# Substitutions in a nanobody against a DUF4440 protein

The target is a DUF4440 domain-containing protein from Pseudomonadota.

Target sequence: MALEEELYDIEQGFWLDGKEHFLNHVDARCLLAFPQAGEMHGMHSREEVAATATNANRWRDLRMGNRLFLNSGDDFAIISYRADVTRADGEPYAALISSAYVRRPDGWKLALHQHSPI

Starting nanobody, numbered sequentially along the chain: EVQLVESGGGLVQPGGSLRLSCAASGFDFSVYWMSWVRQAPGKGLEWIGRIFFGPFYNYNPSLKSLVTISRDNSKNTLYLQMNSLRAEDTATYYCARERAQSDDWDDYLELIEYWGQGTTVTVSS

Predicted complex (target, then binder):
């Protein structure tokens, strides 16, 4: 599987899969940048990020469009895309997403995740 | 011990605004989903919404235009901003903390493990 396809498969899991996906694919520390209040910009542990993945926070109808991929060296890559999803409460959500991944001995891990809501 | 203490309720005129606060203690506030629920006199519980961080929030569609939920993890405080209040918004408003894990649920009220005592809002001339 090409690296780009692998990273987009991992990325899909952050939207659609549960806590175990986060525990397996988020680096020990991850930078988050969300437009909500300044407190949503910072460094978070894998466990803090994984806490968002409950059954009640299931996204639906995910479409990832305008998929972009940038890789530098053997151990660092960035993907960026437009996400269109439906929240668990039925409301639409759309954003431009940027995610950075680092290579670890046991796989690629998310190290930065940013939303720019549309 | 988990404690959730609501404040900010009272009498407000129709069309007015009110912000409720909930002081949380006894647990690591930053890693739990938090909810607001209300109960009008003689009625059942009505879920208002829930919030974690960033894009992680959900609202009751029928109330979404009237309320905004926010939180300040540095102060262990949950907020409910209510605008354009009407007589039917008269209710006791509860702060609530969700369970850490839940694989099966049919509605958002089933997620709640701890409740505050509530604060009463009366919308009347």

All structures and binding outcomes here are computer predictions, not measurements.

## F56Y+S102D

What happens with tyrosine at position 56 in the binder's CDR2 loop and aspartate at 102 in CDR3? The pair is predicted to stabilize the complex and becomes the baseline, the design to beat.

S102 offers only a backbone hydrogen bond to target N55. D102, whose carboxylate is a good acceptor, hydrogen-bonds to target T54 and the backbone of N55 and A56. Y56 stays against target T52 and W59 but loses F34 here. Since the substitutions arrive together, neither can claim the credit.

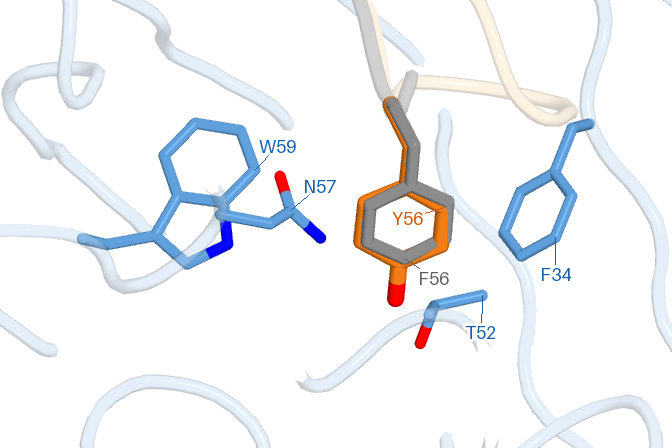
F56Y, with the old side chain gray, the new one orange, and target F34, T52, N57 and W59 blue. Here and below, any dashes link polar atoms that lie close in one sampled model; the description keeps to bonds found in a majority of the models.

## F52Y+Y56A

How does the baseline respond to F52Y with Y56A? The modelled interaction gets much weaker.

Binder F52 normally rests on target A51 and T52, and Y56 on T52 and W59. The variant cannot be placed reliably, so its contacts are unknown. The added hydroxyl, the missing ring or both could be responsible.

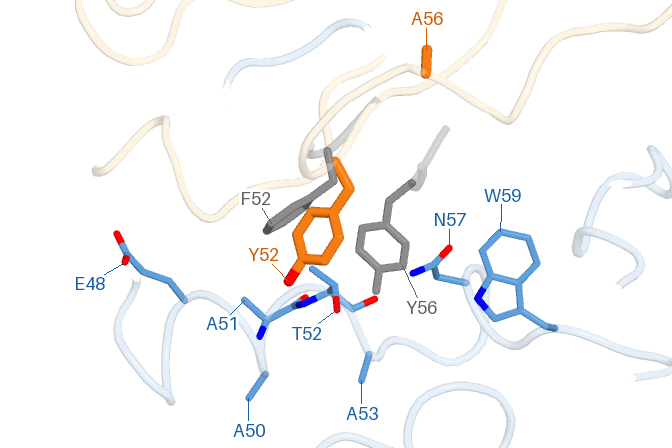
F52Y+Y56A laid onto the baseline pose, near target A51, T52 and W59.

## G54I

What if isoleucine replaces binder G54? This variant is a far poorer predicted binder.

The glycine just grazes target F34, Q36 and M40, and with isoleucine no dependable binding arrangement emerges. There may be too little room for a branched side chain, or CDR2 may need glycine's unusual backbone angles.

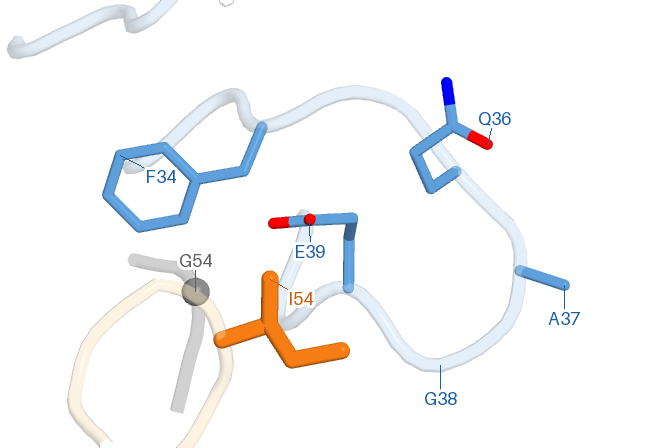
G54I beside target F34, Q36 and E39.

## G54P+Y57I

How about proline at 54, together with isoleucine at 57? The combination is predicted to diminish binding sharply.

It restricts the backbone at 54 and removes a tyrosine that lies against and hydrogen-bonds to target R87. Either could matter, but the resulting structure is too uncertain to interpret.

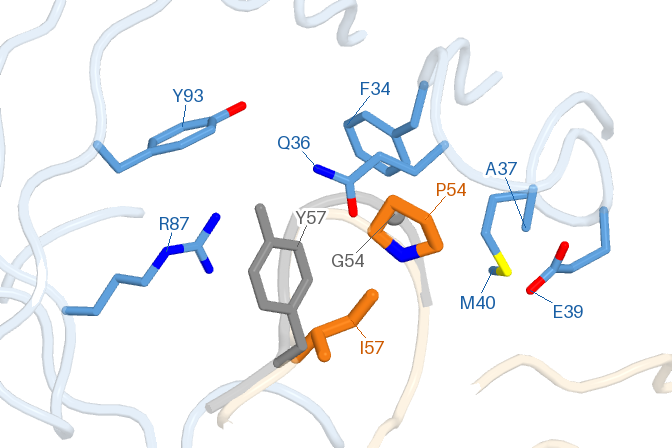
G54P+Y57I with target F34, Q36, M40 and R87.

## F52N

What does asparagine do in place of binder F52? It is predicted to destabilize the complex severely.

Phenylalanine covers A51 and T52 on a target helix. A smaller, polar amide is probably a poor match for their methyl groups, though there is no trustworthy structure of the variant to check.

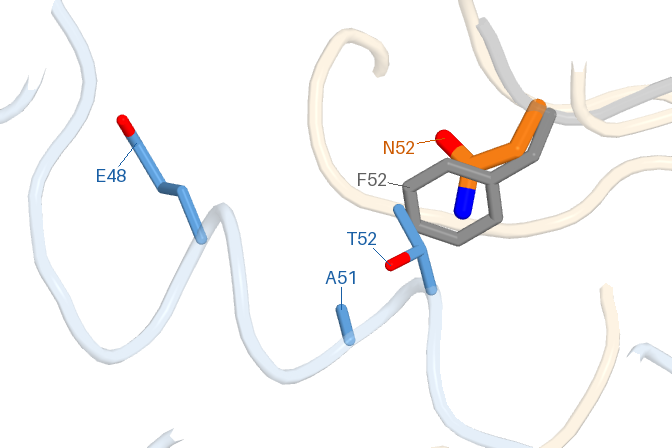
F52N next to target E48, A51 and T52.

## Y57L

Can leucine stand in for binder Y57? The modelled interaction becomes far weaker, so the baseline remains F56Y+S102D.

Tyrosine offers target R87 a flat ring and a hydroxyl, both good partners for arginine. Leucine has neither, which may be why this variant finds no convincing position on the target.

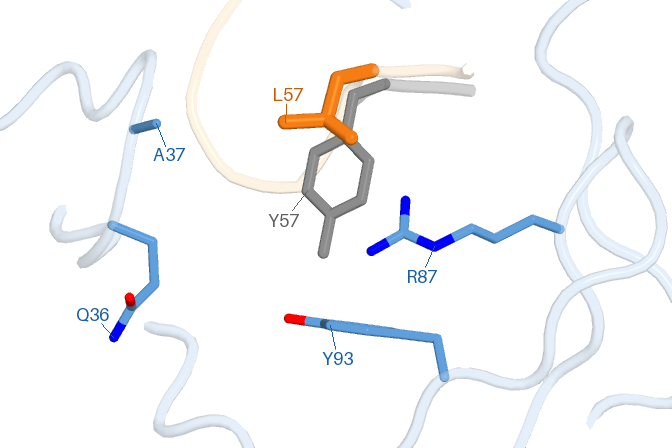
Y57L near target R87 and Y93.

## Y108F

What follows when Y108F removes a hydroxyl from CDR3? The substitution is predicted to boost binding and joins the baseline.

Y108 leans on target D89, while F108 also reaches A88. Binder W105 gains contact with target A88 and N55 as well. A less polar ring plausibly settles more easily against the alanine's methyl group.

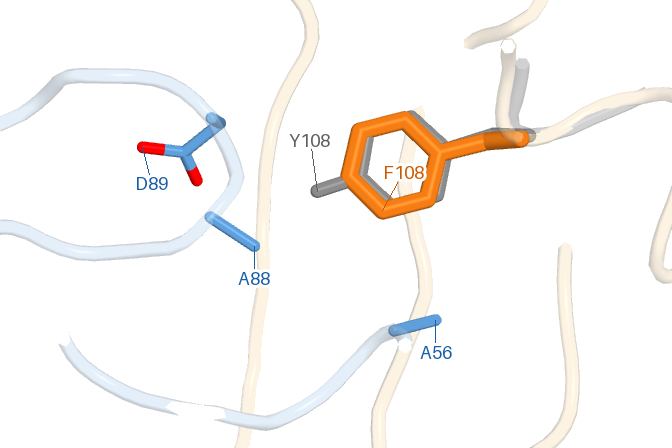
Y108F with target A56, A88 and D89.

## R99K

Does exchanging arginine for lysine at binder position 99 matter? The result is a better predicted binder, and K99 is carried forward.

R99 has no consistent partner on the target, and K99 only brushes T54, so direct contacts explain little. Elsewhere in CDR3, however, the backbones of A100, D102 and W105 gain hydrogen bonds to target K19, T54 and N57, respectively. The slimmer lysine may let the loop seat differently while preserving its charge.

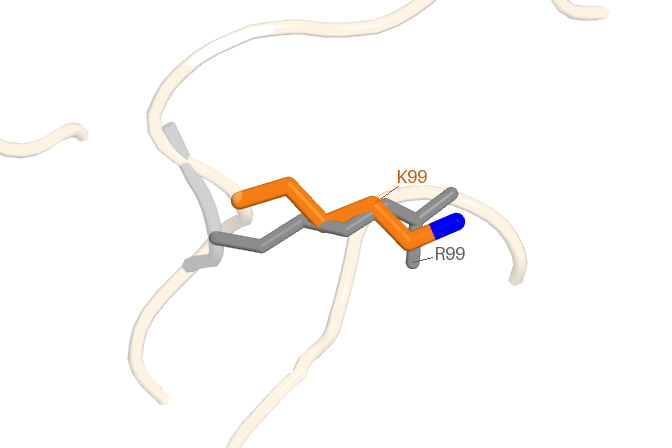
R99K, with no target residue close enough to be drawn.

## P55V

How does valine compare with binder P55? It is predicted to diminish binding and is not kept.

Proline nestles against target F34, Y93 and H115, with a backbone hydrogen bond to R87. Valine retains all of this and adds target P35. Binder W33 and R50 also gain contacts, but the CDR3 hydrogen bonds that came with K99 disappear. Proline's rigidity may help position the wider interface.

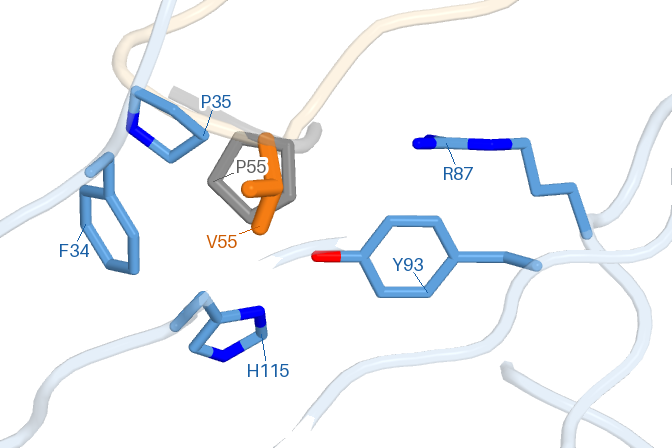
P55V among target F34, P35, R87, Y93 and H115.

## N58E

What if binder N58 becomes glutamate? Predicted binding falls steeply.

Asparagine touches target D89 and hydrogen-bonds to it. Glutamate contacts A88 and D89 but loses that bond, and two CDR3 backbone bonds go too. Replacing a hydrogen-bond donor with a negative charge beside an aspartate is probably unfavorable on both counts.

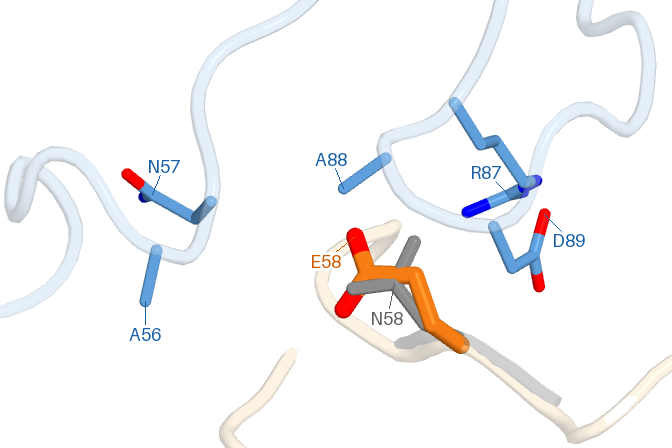
N58E facing target R87, A88 and D89.

## Y56W

What is the effect of a larger ring, tryptophan, at binder position 56? The modelled interaction gets weaker.

In the current baseline, Y56 sits against target F34, T52 and W59. Tryptophan trades W59 for N57. Binder W33 and R50 pick up contacts, while A100, D102 and W105 lose their backbone bonds to the target. The extra bulk may nudge the target loop that CDR3 holds.

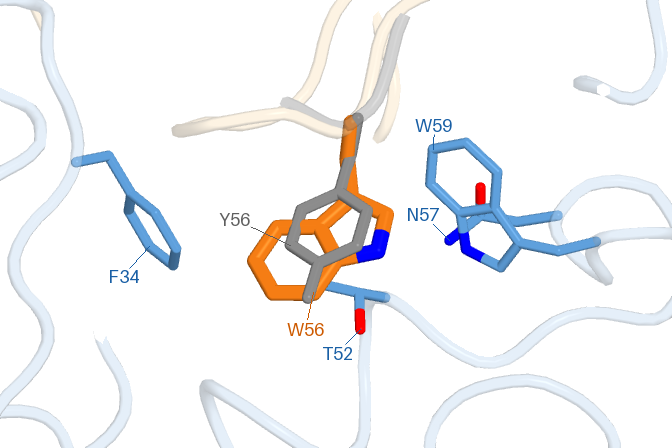
Y56W with target F34, T52, N57 and W59.

## F52L+W105T

How do leucine at 52 and threonine at 105 fare together? They are predicted to destabilize the complex greatly.

L52 keeps target T52 but lets go of A51. W105 spreads across target N55, N57, R58 and A88, whereas T105 scarcely reaches A56 and lacks the backbone bond to N57. Binder F108 also loses target D89. Reduced aromatic surface is a likely cause, though the cost cannot be divided between the two substitutions.

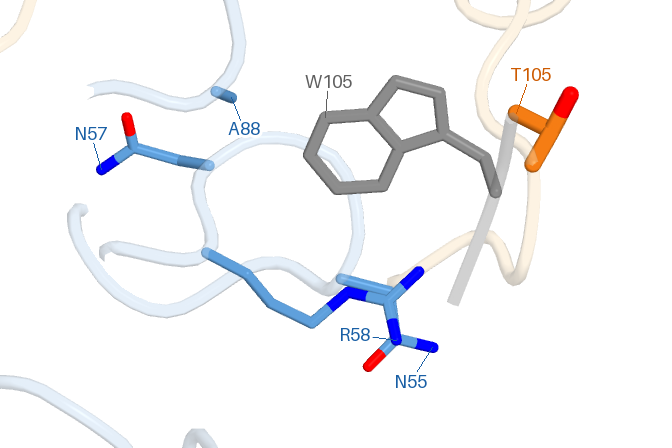
W105T beside target N55, N57, R58 and A88.

## N58T

Can neutral threonine replace binder N58? It makes a much poorer predicted binder.

Like glutamate, threonine touches target A88 and D89 without hydrogen-bonding to D89, and the same CDR3 backbone bonds vanish. Charge repulsion therefore cannot explain both results. The shared problem appears to be losing an amide with suitable reach and geometry.

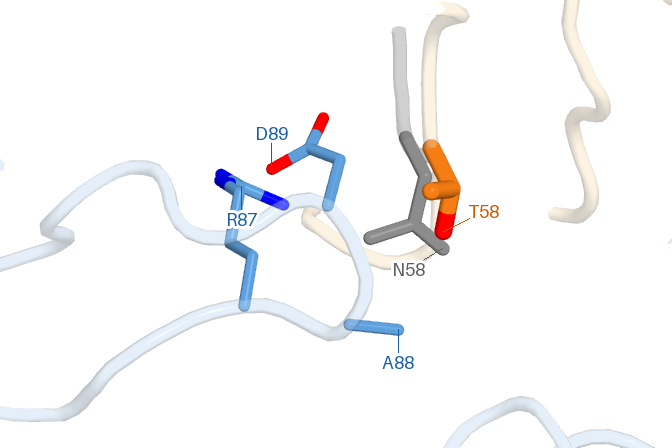
N58T near target R87, A88 and D89.

## P55L

What about leucine for binder P55? The modelled interaction weakens substantially.

Leucine preserves proline's contacts with target F34, Y93, H115 and R87, so these do not explain the drop. As with valine, binder W33 and R50 gain contacts while CDR3 loses backbone bonds to target T54 and N57. This again suggests that proline shapes the interface beyond its own site.

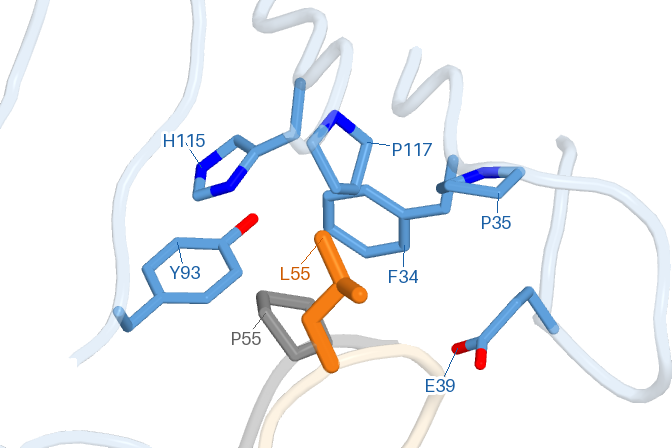
P55L among target F34, Y93 and H115.

## Y57L with F108 and K99

How does Y57L behave now that the baseline includes F108 and K99? Once more, it is predicted to diminish binding heavily.

This time the contacts can be read. L57 keeps the backbone hydrogen bond to target R87 but loses tyrosine's side-chain bond and packing. CDR3 also sheds backbone bonds, and binder D72 approaches the similarly negative target E39. Both leucine variants point to the value of tyrosine against R87.

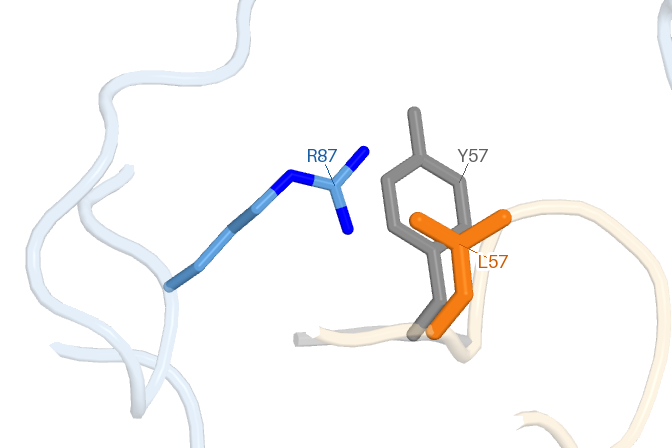
Y57L beside target R87.

## What this target wants from a binder

The best design is F56Y+R99K+S102D+Y108F, a far better predicted binder than the start.

Final sequence: EVQLVESGGGLVQPGGSLRLSCAASGFDFSVYWMSWVRQAPGKGLEWIGRIFFGPYYNYNPSLKSLVTISRDNSKNTLYLQMNSLRAEDTATYYCAREKAQDDDWDDFLELIEYWGQGTTVTVSS

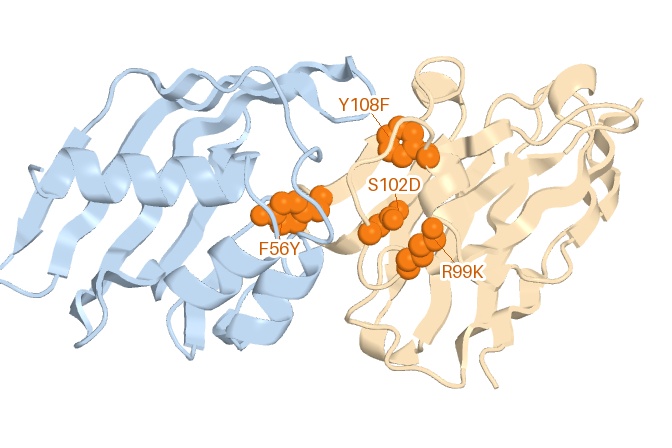
The final complex, with the target pale blue, the binder pale orange and the side chains that differ from the start as orange spheres.

The predictions favor an aromatic CDR2, with F52, F53 and Y56 covering the target surface around F34, A51, T52 and W59, and with glycine at 54 and proline at 55. Alongside these, binder Y57 pairs with target R87, and binder N58 with target D89. Framework K64 forms a salt bridge with target E91, though neither it nor F53 is varied here.

In CDR3, they favor lysine at 99, phenylalanine at 108 against target A88 and D89, and backbone hydrogen bonds to target T54 and N57. Aspartate at 102 and tryptophan at 105 also appear suitable, although that evidence comes from paired substitutions.

The predictions argue against asparagine at 52, isoleucine at 54, valine or leucine at 55, tryptophan at 56, leucine at 57, and glutamate or threonine at 58. Keeping a residue's own contacts is not always enough, since several CDR2 substitutions also cost CDR3 its modelled hydrogen bonds.